# A helical minibinder against a Paraburkholderia DUF3022 protein

A leucine on a loop of the target, a DUF3022 domain-containing protein from Paraburkholderia, offered a hydrophobic knob beside a stretch of beta strands. The starting design, a 67-residue minibinder, lay across both loop and strands. All structures and binding effects described here were predicted by computation, and none was measured.

Target sequence (possibly one domain of the protein): MKQSIDMQQRLTEIEHALSRRFASPSTSVTHLADSAGRMTIQVSWVESAADMNILDARCALSVVLASRTMSRYASMSTADRVRVRERLCDVAREKARDARRTAPAAACNATLDVSEPMLDEAARA

Starting binder: SRERRARFLAWAGFTFEVMQRALPEGLAEEAEEFERLHERAVETLTERDARRAARAFDRLRRKFSQQ

Co-folded model of the target and the binder:
């Protein structure tokens, strides 16, 4: 129970950071874990302030963390986790922006695979 | 527009692939229905087919979130 609650709090930290960085009335942030424990945090938003059309053009960024990567993040100090979240948000925005510029229709959806080395580098920044 | 419909369908397909990794057994039939409608919509890109896929996807997403 304590480990489950702690992991949920760590996940919520990341979700909140992404939500703030992609701030928009249409932004939604959700997560799910597969049977292998791989966590996917998906940020989705509508690009144009559309007319509440069911077919509104949406974009998504999936931030993927394997079970070990998520555990690594959860084991970090509070100060390190702050730095990691800031760096992850920077990388996430860059990924979304670059994907949009290079392949407009399909590229508005992107995946960011988060690795343990990425976390370690971000923590030392 | 045709481009807007294509982007919607790309987003729906992208999101559906993520959902499938954790799809409850009880939603398998509804997921298959969405897949059929999505495939047709991608092929035709008509507004009618896109809306049918969108409605099926919206229903699937709501039930998925209730798990």
């Amino acid at each position: 129970m304590k480990q489950s609650i702690d992991m949920q709090q760590r996940l919520t930290e990341i979700e909140h950071a992404l939500s703030r960085r992609f701030a928009s009335p249409s932004t939604s942030v959700t997560h799910l874990a597969d049977s292998a424990g791989r966590m996917t945090i998906q940020v989705s938003w509508v690009e144009s302030a559309a007319d509440m059309n069911i077919l509104d053009a949406r974009c998504a960024l999936s931030v993927v963390l394997a079970s070990r990567t998520m555990s690594r993040y959860a084991s970090m100090s509070t100060a390190d986790r702050v730095r990691v979240r800031e760096r992850l948000c920077d990388v996430a925005r860059e990924k979304a922006r670059d994907a949009r510029r290079t392949a407009p229709a399909a590229a508005c959806n992107a995946t960011l695979d988060v690795s343990e080395p990425m976390l370690d580098e971000a923590a030392r920044a | 527009s045709r481009e807007r419909r294509a982007r919607f369908l790309a987003w729906a397909g992208f999101t559906f692939e993520v959902m499938q990794r954790a799809l409850p057994e009880g939603l398998a039939e509804e997921a298959e229905e969405f897949e059929r409608l999505h495939e047709r919509a991608v092929e035709t890109l008509t507004e009618r087919d896109a809306r049918r896929a969108a409605r099926a996807f919206d229903r699937l997403r709501r039930k998925f979130s209730q798990q």

That leucine, target L55, met binder R5 and F8 from helix 1 and A50 and R51 from helix 3. Helix 1 continued over the strands with W11, F14, T15 and V18. Each mutant was compared with the parent sequence, meaning the best design up to that point.

## Helix 1 across the strands

In the R21L/E30L mutant, predicted recognition of the target improved over the parent sequence. Binder R21, on helix 1, had hydrogen-bonded to target T40 but sat near the like charge of target R38. Leucine gave up that bond and rested against target L32, plausibly trading repulsion for hydrophobic contact. Position 30, on helix 2, made no lasting contact either way, though its share was not isolated. Both swaps were kept.

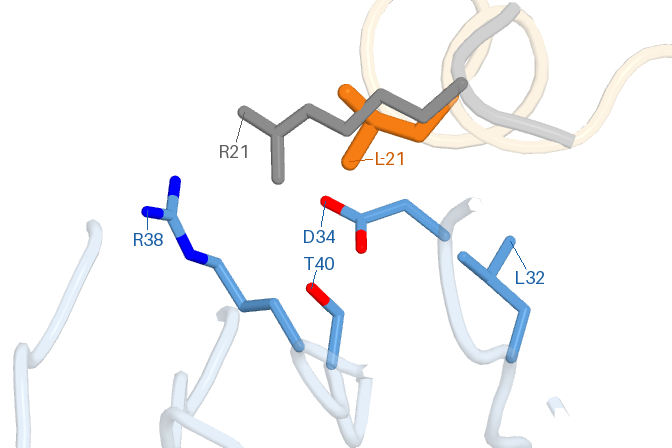
R21L near target L32, D34, R38 and T40, with the old side chain gray, the new one orange and target residues blue. Dashes in these pictures mark polar contacts in a single prediction; the text follows the consensus of the predictions, so the two can differ.

Modelling of V18P with A56Q placed the mutant far below the parent sequence. Binder V18 had lain against target L32 and T40, while A56, on helix 3, had no regular partner. The mutant could not be placed reliably on the target. Proline lacks the backbone NH that a helix needs, so it may have distorted helix 1.

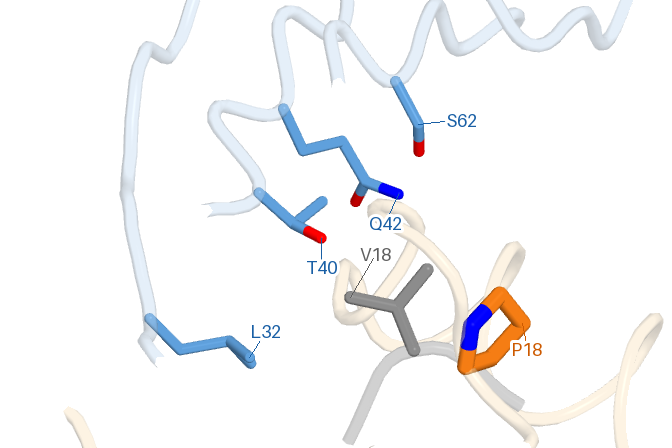
V18P, laid onto the earlier pose, near target L32, T40, Q42 and S62.

After F14H and V42A, predicted binding fell sharply, and no dependable complex emerged. Binder F14 had covered target A60, S62, N109 and A110, and the smaller, more polar histidine probably suited that patch less well. V42, on helix 2, was outside the interface, but trimming it could have affected the binder's fold.

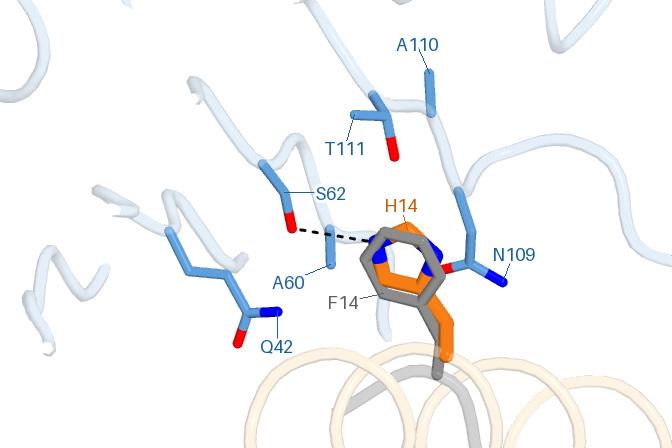
F14H beside target A60, S62, N109 and A110.

The R7W/A10V mutant was predicted to bind far less tightly than the parent sequence. Binder R7 had formed a salt bridge with target E47 and leaned on target A57, A105 and A106, while binder A10 grazed target A106 and N109. Tryptophan removed the charge and valine added bulk at close quarters. Either might have hurt, but the new arrangement was too uncertain to tell.

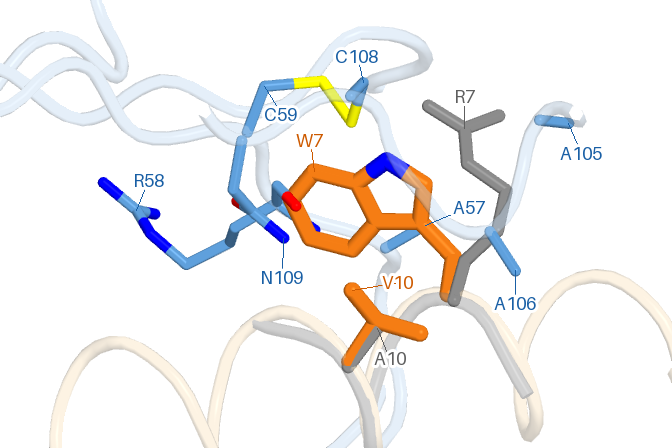
R7W and A10V, laid onto the earlier pose, near target A57, A105, A106 and N109.

Together, F14N and L21R severely compromised predicted affinity, leaving no trustworthy binding geometry. Asparagine could hardly replace the broad ring over target A60 and A110, and restoring arginine presumably brought back the repulsion from target R38 in place of leucine's contact with target L32.

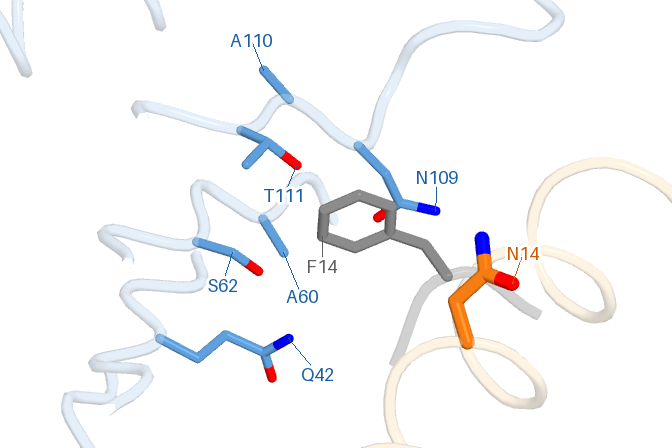
F14N beside target A60, S62, N109 and A110.

In the F14H/T15E mutant, modelled recognition was far poorer than in the parent sequence. Besides losing the phenyl ring, it replaced the threonine that had hydrogen-bonded to target Q42. Burying a charged glutamate there would probably be costly, although no reliable structure showed this.

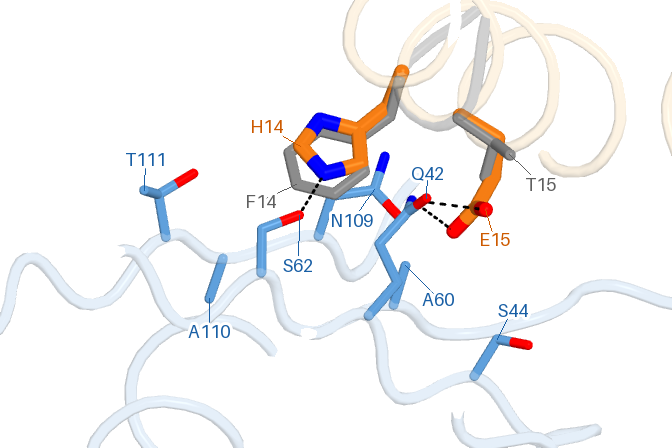
F14H and T15E near target Q42, S44, A60 and S62.

Modelling put A10H with F14Y far below the parent sequence, again without a credible placement. Tyrosine preserved the ring but added a hydroxyl that would need room and a partner. Histidine may instead have crowded target A106 and N109, so tyrosine alone could not be blamed.

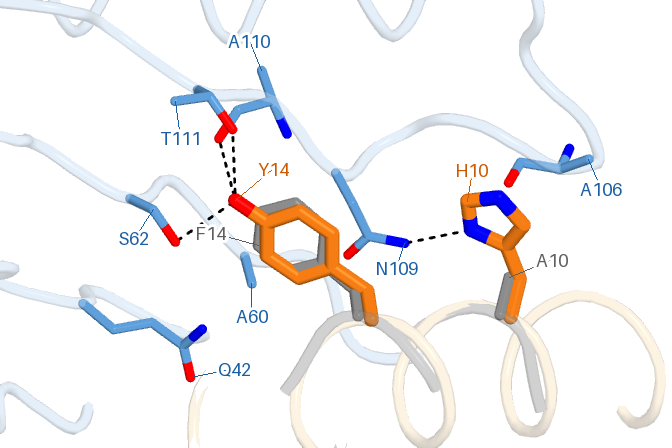
F14Y and A10H near target A60, S62, A106 and N109.

## Helix 3 and the loop around target L55

After D58Y and R61K, both on helix 3, predicted binding improved. Binder D58 had made no lasting contact, whereas Y58 settled against target I54, a hydrophobic partner well suited to a ring. Position 61 stayed out of contact. Elsewhere, binder R4 gained a hydrogen bond to the backbone of target A49 and contact with target A50. Tyrosine seemed the likelier contributor, and both swaps were carried forward.

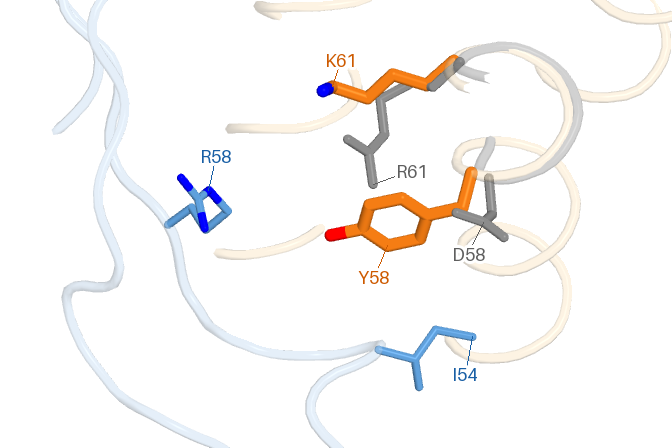
D58Y and R61K with target I54 and R58.

The T15Q/R51V mutant was computed to bind much less tightly than the parent sequence. Q15 touched target Q42 and A60 but lacked threonine's hydrogen bond, and position 51 exchanged target M52 for L55. Binder R4 also lost its bonds to target S48 and A49. These losses apparently outweighed new hydrogen bonds from binder A10 and W11 to target N109 and C59, respectively.

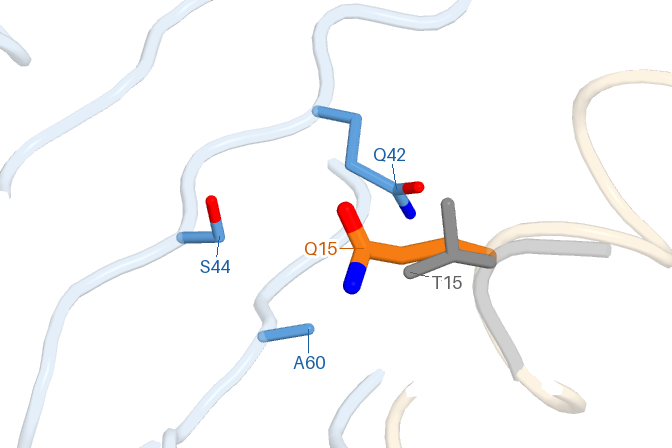
T15Q beside target Q42, S44 and A60.

The helix 3 swaps E47L and S65Y greatly boosted predicted affinity. Y65 reached target T30, where serine had found no partner, while position 47 only brushed target L55 before and after. Binder W11 gained contact with target A60, and binder A50 lost contact with target L55. The ring may have helped by covering more of the strands, and removing a charge near the loop may also have mattered. Both swaps joined the parent sequence.

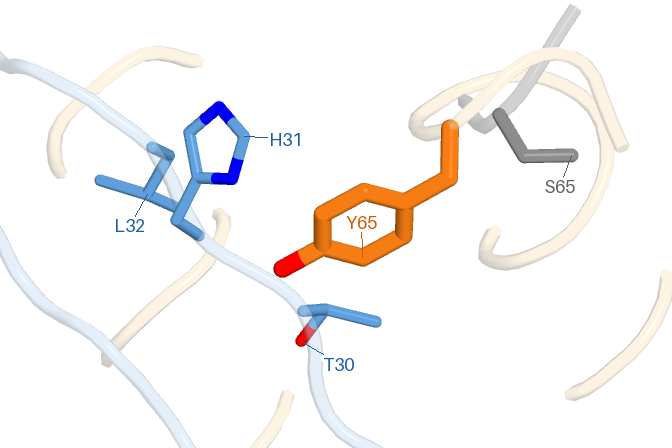
S65Y beside target T30, H31 and L32.

In the F8N/F64K mutant, predicted recognition was much poorer than in the parent sequence. Binder F8 had rested on target L55, and F64 on target L32. N8 merely skimmed target L55 and D56, K64 made no lasting contact, and the binder shifted, with R4 losing its hydrogen bonds to the loop. Polar side chains seemed poor partners for these leucines.

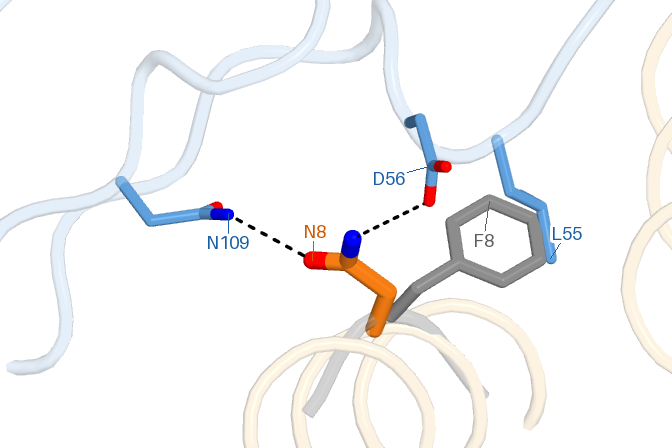
F8N near target L55, D56 and N109, with the old binder laid onto the new pose.

Modelling of F8V with W11E placed the mutant far below the parent sequence and yielded no convincing complex. Binder W11 had lain against target R58 and A60. Although glutamate could in principle pair with arginine, it lacks tryptophan's broad surface, and valine probably reached target L55 less well than phenylalanine had.

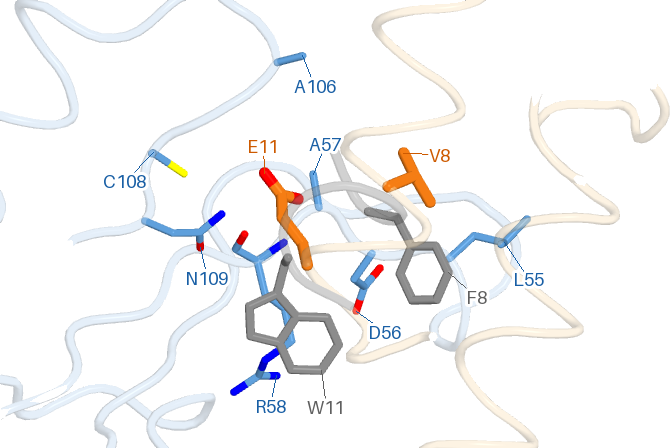
W11E and F8V, laid onto the earlier pose, near target L55, D56, A57 and R58.

## The rim and centre of the interface

After R55W and Y65S, predicted binding was reduced. Binder R55 had only grazed target I54, and tryptophan found no steady partner in its place. Returning to S65 removed the contact with target T30, which supported a role for Y65 without isolating it.

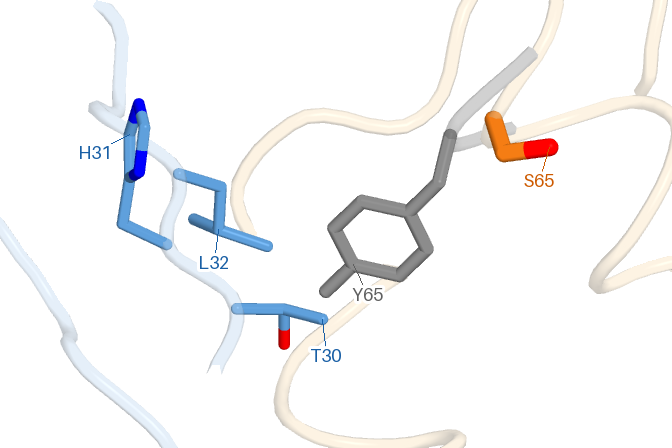
Y65S beside target T30, H31 and L32.

The G13Q/E43A mutant was expected to bind about as tightly as the parent sequence. Neither position 13 on helix 1 nor position 43 on helix 2 engaged the target before or after, which fitted the result. Binder T15 gained some packing against target Q42, but the swaps were not kept.

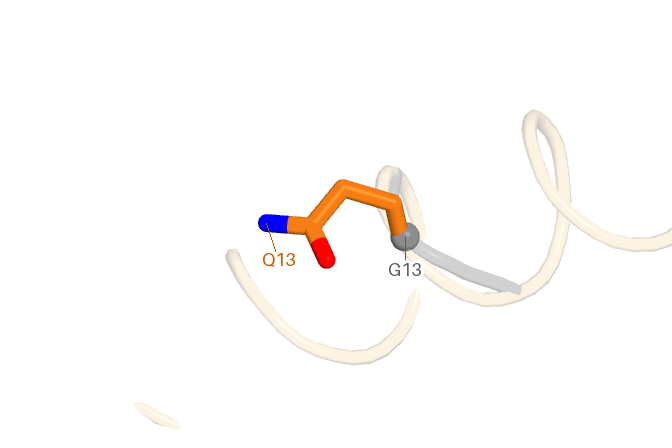
G13Q, with no target residue near enough to be drawn.

Combining F14N with F64I badly compromised predicted affinity and left the binder's placement uncertain. The swaps removed the rings facing target A60 and L32, respectively. Isoleucine was still hydrophobic, so the polar swap at position 14 was the stronger suspect, in keeping with the earlier mutants there.

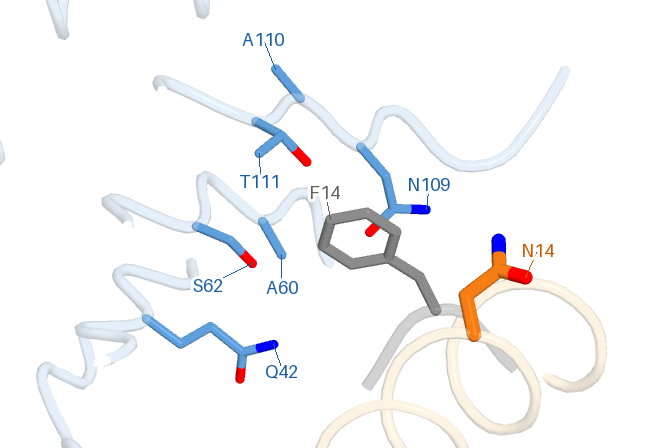
F14N near target Q42, A60, S62, N109 and A110.

In the R4F/F64V mutant, computed recognition was poorer than in the parent sequence. Binder R4 had hydrogen-bonded to target S48 and the A49 backbone, whereas phenylalanine could form neither bond and only brushed target D51 and A57. V64 still touched target L32, which gained binder A22 and Y65 as partners but lost V18. Binder W11 also lost target A60. The missing loop bonds were a plausible cause, though not the only one.

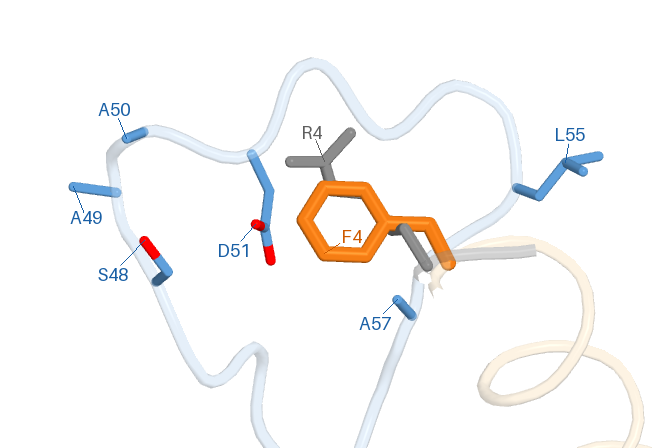
R4F near target S48, A49, A50, D51 and A57.

## The interface as a whole

The best design carried R21L, E30L, E47L, D58Y, R61K and S65Y, and was predicted to bind far better than the starting design, with a confidently modelled interface.

Final binder: SRERRARFLAWAGFTFEVMQLALPEGLAELAEEFERLHERAVETLTLRDARRAARAFYRLKRKFYQQ

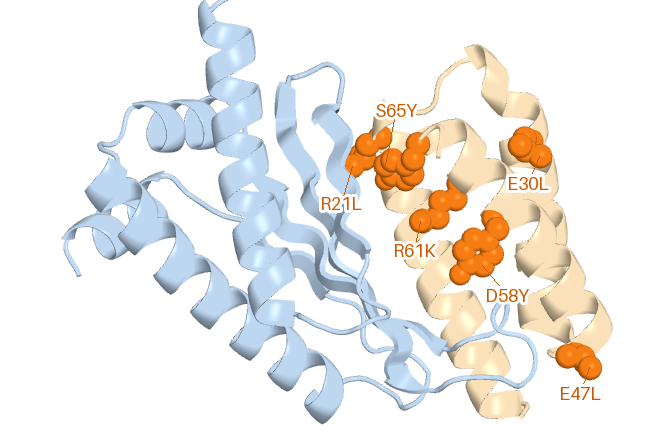
The final complex, with the target pale blue, the binder pale orange and side chains that differ from the start as orange spheres.

The predictions favored an aromatic face on helix 1, with F8 on target L55, W11 on target R58 and A60, and F14 over target A60, S62, N109 and A110. Around it, they favored arginines at positions 4 and 7 to hydrogen-bond with the target's loops, a compact threonine at 15 to bond with target Q42, and a small hydrophobic residue at 18 against target L32 and T40. On helix 3, they favored keeping R51 on target M52, A54 on target I54 and F64 on target L32, while adding tyrosines at 58 and 65 to reach target I54 and T30.

Because swaps came in pairs, each single-position preference remained an inference. On that footing, the predictions argued against shrinking the interface aromatics or making them polar, and against proline at 18, bulk at 10, longer side chains at 15, rings in place of the arginines at 4 and 7, and a positive charge beside target R38.